# Reading a Nanobody Interface with TrbI, Mutant by Mutant

Our target was TrbI, a type-F conjugative transfer system protein from Enterobacterales.

Target sequence: MSEQNEKPYDGDAVRDGVTMASKTSRWLKGGLLGLAGLLAMTGVAYVTAKAVTPEVVVFDMKGTVDLFMQQSSQLQLDEGRAKALTARFNAALTTSLGEWQASHNAIILVKPAVMSPQRDITDEIRADIARRTQGGM

Starting nanobody, numbered sequentially rather than by an antibody scheme: EVQLVESGGGLVQAGGSLRLFCAASGFTFSLYAMAWLRQAPGKRREWVALIFTDGDTLYAKSVKDRFTISRDNAKNTVSLQMNSLKPEDTAIYFCAKVNLLKEDGFDSWGQGTQVTVSS

Co-folded model of the target and the binder:
Amino acid sequence: MSEQNEKPYDGDAVRDGVTMASKTSRWLKGGLLGLAGLLAMTGVAYVTAKAVTPEVVVFDMKGTVDLFMQQSSQLQLDEGRAKALTARFNAALTTSLGEWQASHNAIILVKPAVMSPQRDITDEIRADIARRTQGGM
Amino acid sequence: EVQLVESGGGLVQAGGSLRLFCAASGFTFSLYAMAWLRQAPGKRREWVALIFTDGDTLYAKSVKDRFTISRDNAKNTVSLQMNSLKPEDTAIYFCAKVNLLKEDGFDSWGQGTQVTVSS
Repeated sequence: MSEQNEKPYDGDAVRDGVTMASKTSRWLKGGLLGLAGLLAMTGVAYVTAKAVTPEVVVFDMKGTVDLFMQQSSQLQLDEGRAKALTARFNAALTTSLGEWQASHNAIILVKPAVMSPQRDITDEIRADIARRTQGGM
Repeated sequence: EVQLVESGGGLVQAGGSLRLFCAASGFTFSLYAMAWLRQAPGKRREWVALIFTDGDTLYAKSVKDRFTISRDNAKNTVSLQMNSLKPEDTAIYFCAKVNLLKEDGFDSWGQGTQVTVSS
């Protein structure tokens, strides 16, 4: 067989040995790069999904309105002042819930509608509503 | 820590006047409504007067036109001027930090100062 067709003999065996070690190293490097790429894409997908997935929290709407009505009725306000205070409360309630939902990328559910344990924001929101209603708008 | 310290209580004859003071600390006073409460012997604690952060005021019907609540945001103080005092005004008077969305309507209140109105 002619040697001019290629160097298949010792050069091939030695180069095949080196080539096989080089091929093995190339496959290992390719495998590691593929794994790293997959982990990177998985990490990006996880962070992206977490960023766009809203948090579900609960708020006790009925309890909050009942507390306000109970406390405001004890003040025995005339009709005009009672109406003004109720308007302040309604505005504070709407603003507080809206701002919390926007800043936390969250969906707020009312408490009687939720059967499973979820993060409860009632105390935090009540403090904010009280402050806004009492003049801290 | 929130601290509310009342003073100015004492014994006064019916028809007389008395001025109560409350020194507040441990919170940003100018951001909160303040109130005076009272508790007569054997009775429930009741609200007397409330002052919002902008100076708007509310009074219980029983003290309207006789009592005046005021605040000094620079000194962190609340005052209650009580005129035309009646024996039924006899009580321990408390200064309170208002929270209309708590079950009792207040975050905290002080130790109180005794007001006694003799007939």

Every structure and effect here came from a prediction, not a measurement, and real binding may differ.

## CDR2, between the target's R81 and its C-terminal end

Let's begin with a double mutant, F52Q and T53S. The binder's F52 rested against the target's Q134, and its T53 hydrogen-bonded to the backbone of target G135. The predicted effect was negative. The mutant could not be placed reliably, so we had no new contacts to inspect. Losing the aromatic ring may have mattered, but the mutations came together. The starting design remained our template, the best design so far, from which each next mutant was made.

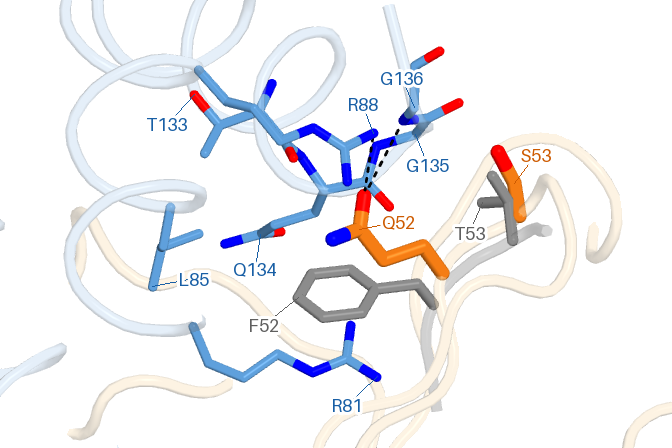
F52Q and T53S near target R88, Q134 and G135, with old side chains gray, new ones orange and target residues blue. These views use one predicted model apiece and draw its polar contacts as dashes; only those that persist from model to model count as bonds in the text.

Next came D56R, replacing a binder aspartate that formed a salt bridge with target R81. This too had a negative predicted effect, and the template stayed. No dependable arrangement emerged, though a positive charge facing an arginine would plausibly turn attraction into repulsion.

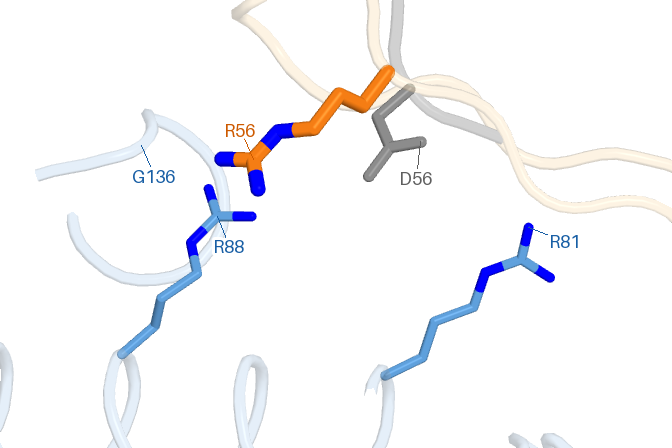
D56R beside target R81 and R88.

Now consider T53V with T57E. Binder T53 had its hydrogen bond to target G135, while binder T57 bonded through its backbone to target R81. Here the predicted effect was positive, and the mutant became the template. The new valine lay against target G135 and made a backbone-to-backbone hydrogen bond with target Q134, while the glutamate kept the bond to R81. Valine has threonine's branched shape without the hydroxyl, which may have suited close packing along the target's tail.

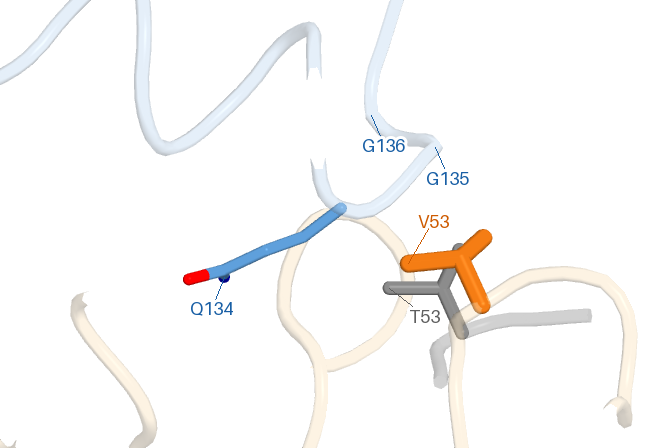
T53V next to target Q134, G135 and G136.

On that template came L58Y and D104S. Binder L58 leaned on target L77 and R81, whereas D104, in the binder's CDR3, only grazed target Q71. The pair had a positive predicted effect and was carried forward. The tyrosine kept leucine's partners and also reached target L85, and binder F52 gained contact with target R88. The serine still only brushed Q71. A broader ring covering more of the target's helix was an appealing explanation, although removing the aspartate's charge could also have contributed.

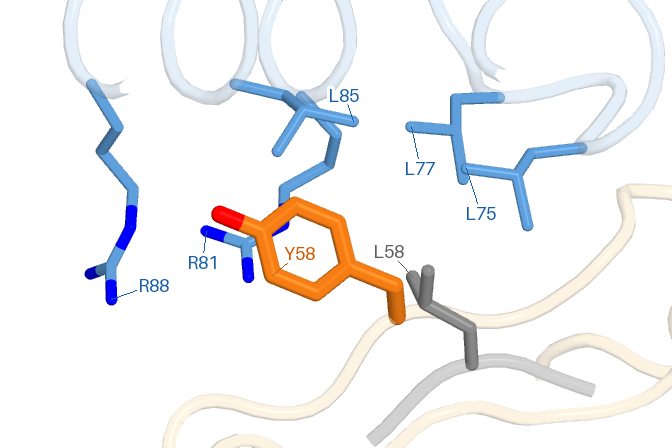
L58Y among target L77, R81, L85 and R88.

E57T then restored the binder's earlier threonine, in place of a glutamate whose backbone bonded to target R81. The predicted effect was neutral, so the template kept E57. The bond survived, as you might expect when the main chain makes it. Elsewhere, binder D54 picked up target G135, and binder W47 let go of target Q74. This suggested that V53 had supplied most of the gain when T53V and T57E arrived together.

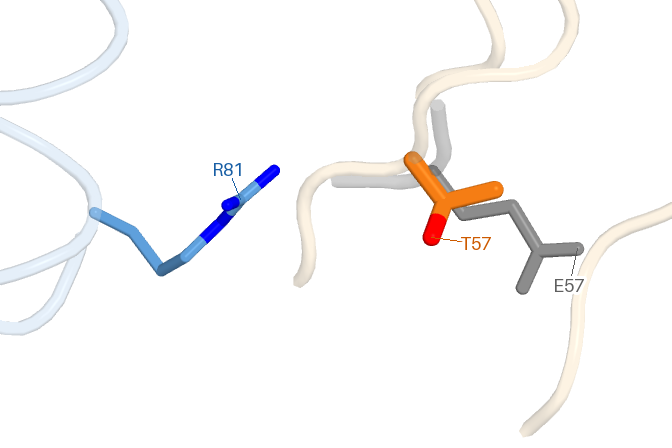
E57T alongside target R81.

## The base of CDR3

What about a binder residue with no lasting contact with the target? F106 was one, and the next mutation was F106V. Its predicted effect was positive, and V106 joined the template. The valine made no consistent contact either, but binder K61 now lay against target L77, while binder E103 lost its packing on target L67. A smaller side chain might have let the loop settle differently; the contacts alone did not explain the gain.

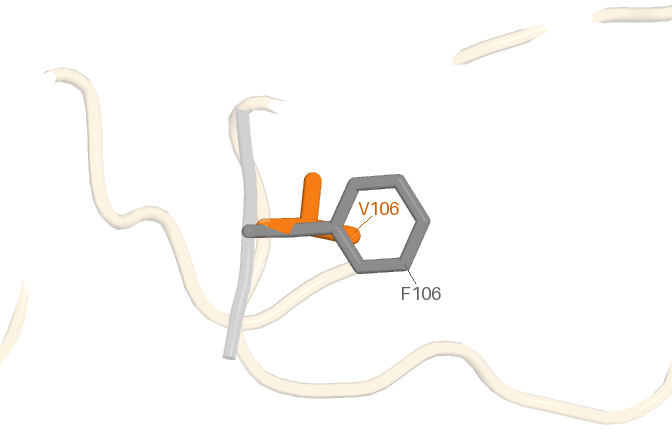
F106V, with no target residue near enough to be drawn.

## Around the target's R88 and Q134

D56R was tried again in this new setting, where the binder's aspartate formed salt bridges with target R81 and R88. The predicted effect was strongly negative, and the template was retained. The new arginine sat close to the like charge of R88, with the salt bridges gone. Farther away, binder K61 lost target D78 and binder L101 lost target F89. Repulsion at this basic patch probably disturbed the fit well beyond the mutation.

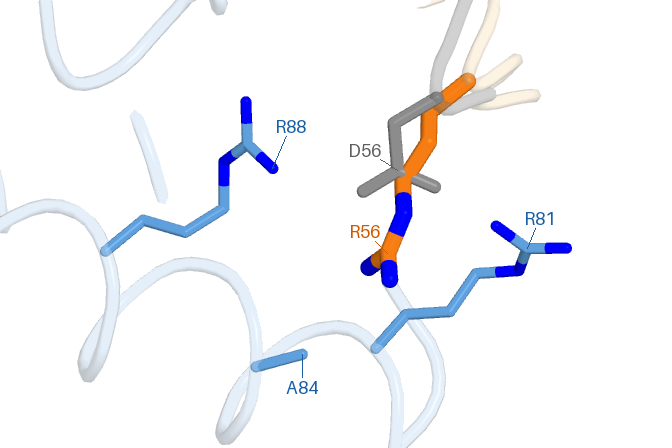
D56R with target R81, A84 and R88.

The next mutant combined A33R and S104N. Binder A33, in CDR1, tucked its methyl group against target Q134, and binder S104 lay at the edge of target Q71. The result was a large negative predicted effect, and neither mutation was kept. The arginine touched Q134 and added a hydrogen bond to target T133, and binder G105 gained a backbone bond to Q71. However, binder Y58 came off target L85, and binder K61 lost its backbone bond to target Q76. Notice that new contacts did not guarantee improvement: the long arginine may have displaced better ones, though S104N could not be excluded.

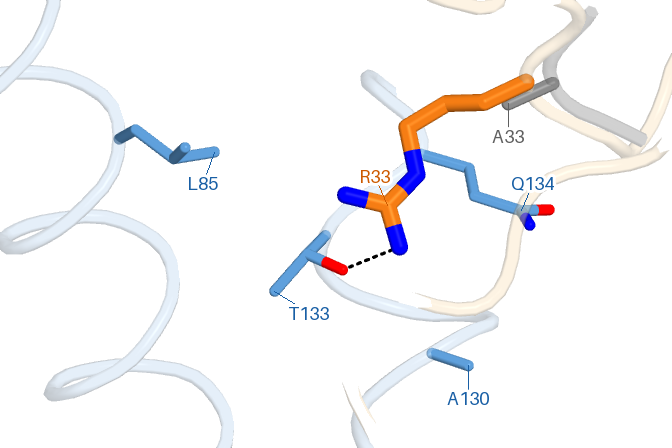
A33R near target A130, T133 and Q134.

A33Q was paired with V53T. Both original binder residues touched target Q134, and V53 also bonded to its backbone and rested on target G135. Again the predicted effect was strongly negative, leaving the template unchanged. The glutamine still touched Q134, and the threonine added a hydrogen bond to that residue's backbone but gave up the packing on G135. Crowding at binder position 33, poorer packing at 53, or both could have been responsible.

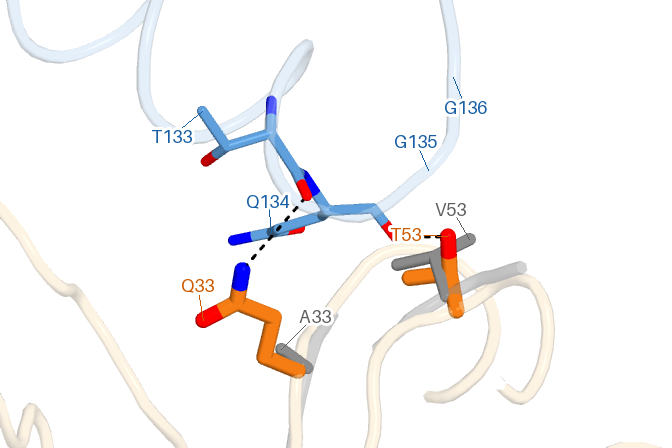
A33Q and V53T beside target T133, Q134 and G135.

## The CDR3 tip and the CDR2 face

K102S shortened a binder lysine whose backbone hydrogen-bonded to target Q71. This proved neutral in the prediction, and the template kept its lysine. Serine made the same bond, so the long, charged side chain seemed to contribute little.

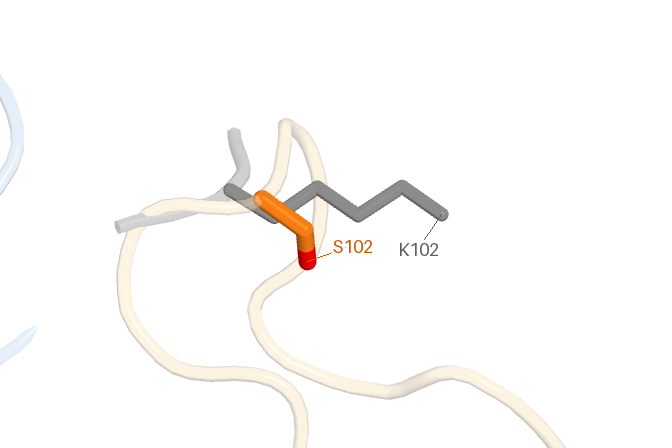
K102S, shown without target residues because none lay close enough to draw.

Then came Y59W with L101T. Binder Y59 only skimmed target Q76 and L77, but binder L101 nestled among target F89, R126, I129 and A130. The mutant was set aside with a strongly negative predicted effect. The tryptophan hardly reached L77, while the threonine touched target R126 and A127 and lost F89, I129 and A130. A short, polar side chain was probably a poor substitute in that largely hydrophobic patch, though the bulky tryptophan may have had its own cost.

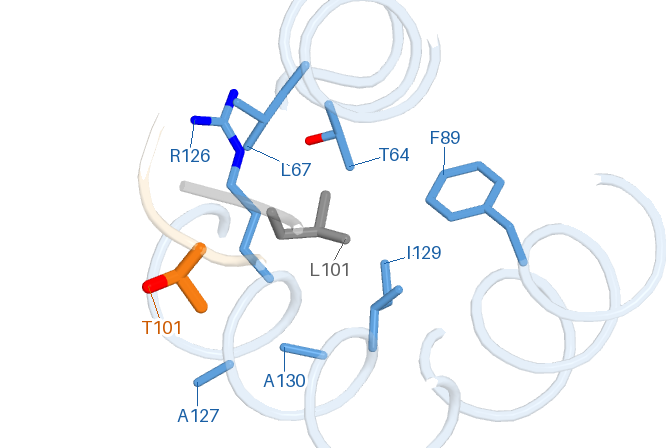
L101T among target F89, R126, A127, I129 and A130.

Back in CDR2, V53T was combined with D56Y. The binder's valine lay along target Q134 and G135, and its aspartate paired with target R81 and R88. Together they gave a large negative predicted effect, so the template stood. The threonine kept the backbone bond to Q134 and traded packing for hydrogen bonds to the backbone of target G135 and G136. The tyrosine scarcely met either arginine. Binder E57 also lost its bond to R81, and binder K64 ended up near that like charge. The likeliest reading was that extra hydrogen bonds could not make up for the lost charge pairing.

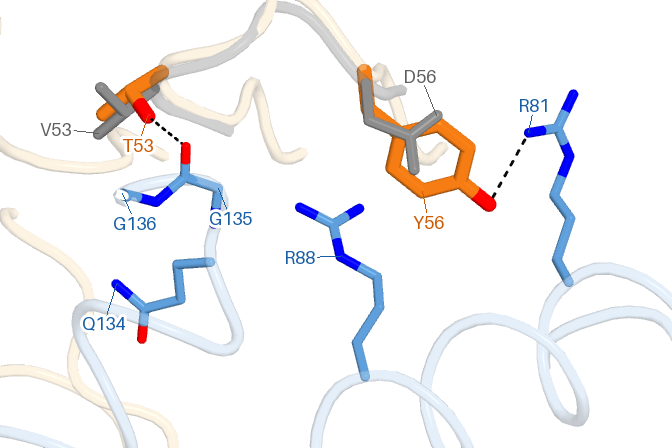
V53T and D56Y with target R81, R88, Q134 and G135.

A33L and Y59V changed the binder's small contact with target Q134 and its glancing one with target Q76 and L77. The predicted effect was sharply negative, and both were dropped. No trustworthy complex emerged. Arginine, glutamine and leucine had now all accompanied large losses at binder position 33, which pointed to limited room, although each came with a second mutation.

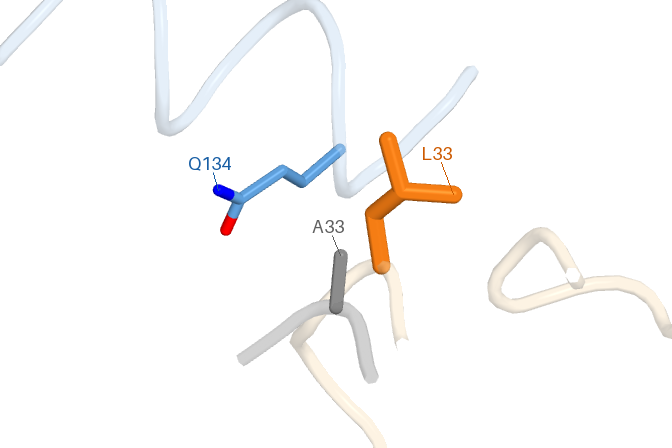
A33L next to target Q134.

Now take D56W with L101R. Binder D56 held the salt bridges to target R81 and R88, and binder L101 sat against target F89, R126, I129 and A130. This mutant's predicted effect was also strongly negative, and it went no further. Its position on the target was uncertain, so we could reason only from chemistry. Tryptophan could not supply the negative charge, and arginine would have brought a positive one into a greasy patch beside target R126.

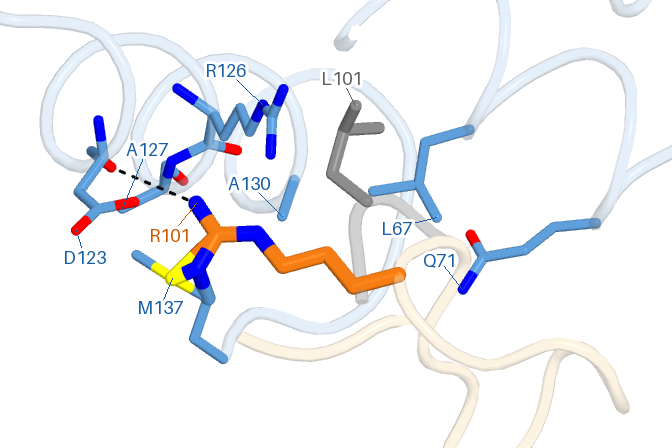
L101R near target L67, D123, R126 and A130.

## The aromatic residues near the target's L85

Y58Q and Y59F altered neighboring binder tyrosines, the first covering target L77, R81 and L85, the second just reaching target Q76 and L77. We saw a large negative predicted effect, and the template kept both tyrosines. The glutamine held L77 and R81 but lost L85, and the phenylalanine stayed peripheral. Binder F52 also lost target R88, and binder K61 slipped off target L77 and D78. The contacts that had arrived with Y58 thus left with it, suggesting that its ring helped seat this face.

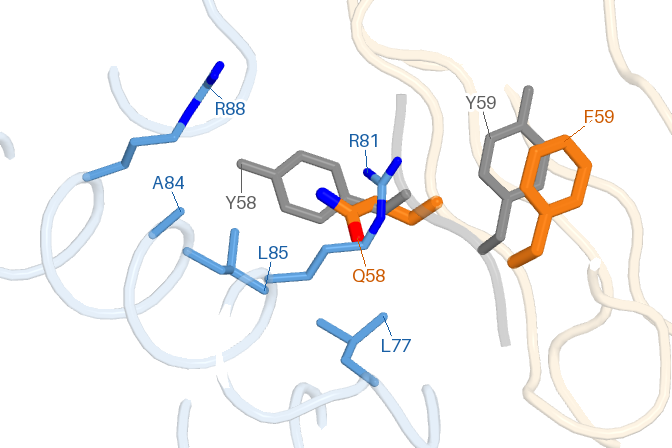
Y58Q and Y59F beside target L77, R81 and L85.

F52G came with Y59L. In this template, binder F52 spanned target L85, R88 and Q134, while binder Y59 made only its light contact with target Q76 and L77. The predicted effect was heavily negative, and neither was adopted. The glycine formed a backbone-to-backbone bond with target M137, and the leucine had no stable partner. Binder L50 and Y58 also met M137, but binder D54 and D56 lost their salt bridges. Removing the ring may have opened a gap for the target's tail and unsettled the charged contacts nearby.

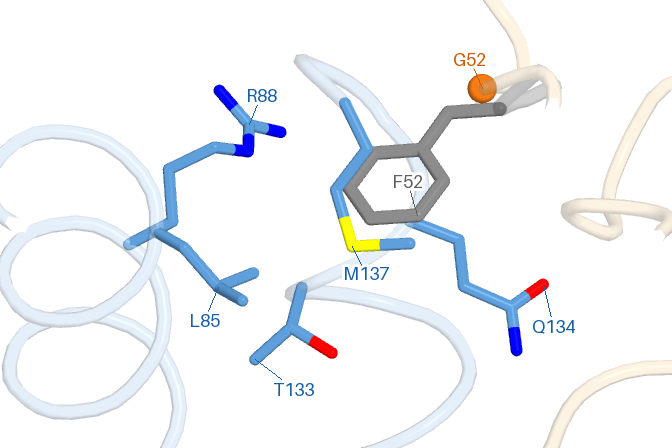
F52G among target L85, R88, Q134 and M137.

F52S was combined with K102S, changing the binder ring that touched target L85, R88 and Q134 and the binder lysine whose backbone bonded to target Q71. Once more the predicted effect was strongly negative, and the template held. There was no reliable placement to examine. Since K102S alone had been neutral, losing the phenylalanine was the probable cause.

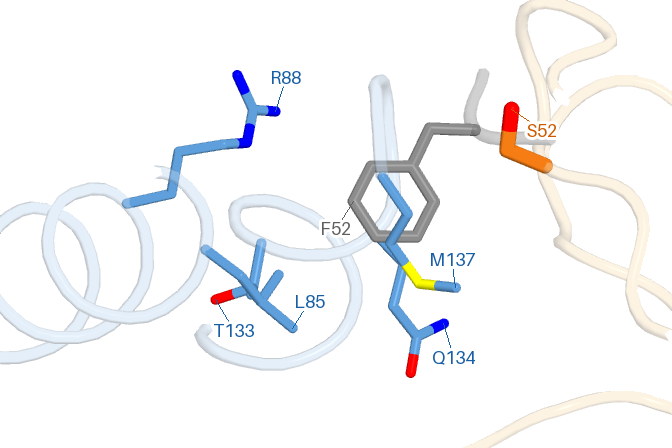
F52S near target L85, R88 and Q134.

## The whole interface

The best design overall carried T53V, T57E, L58Y, D104S and F106V, and relative to the start their combined predicted effect was strongly positive.

Its sequence: EVQLVESGGGLVQAGGSLRLFCAASGFTFSLYAMAWLRQAPGKRREWVALIFVDGDEYYAKSVKDRFTISRDNAKNTVSLQMNSLKPEDTAIYFCAKVNLLKESGVDSWGQGTQVTVSS

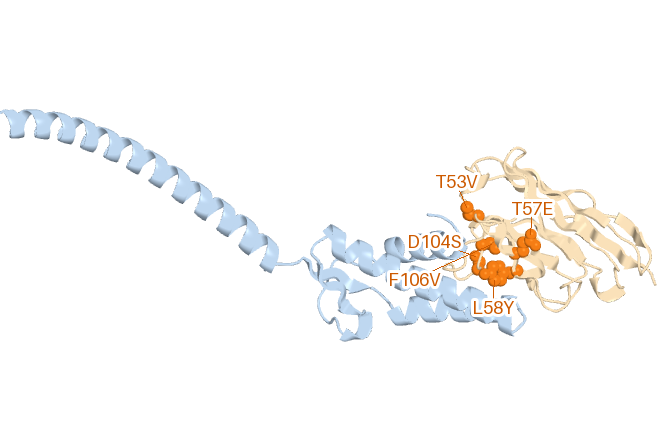
The final complex, with the target pale blue, the binder pale orange and side chains that differ from the start as orange spheres.

So what did TrbI want from a binder? In CDR2, the predictions favored aromatic rings at 52 and 58 against the target's L85 and its neighbors, valine at 53 along the target's tail, and aspartate at 56 facing target R81 and R88, with binder D54 alongside. They also favored a small residue at binder position 33, beside target Q134, and a hydrophobic leucine at 101, against target F89 and I129, though both preferences rested on double mutants.

In the modelled complex, the binder's framework residues W47, K61 and K64 held the target from Q74 to D78. Binder positions 57 and 102 bonded through their backbones and tolerated the alternatives tried, while valine was preferred to phenylalanine at 106 without steadily touching the target. The predictions argued against a binder with positive charge at 56, bulk at 33, a polar or charged residue at 101, or no ring at 52 or 58.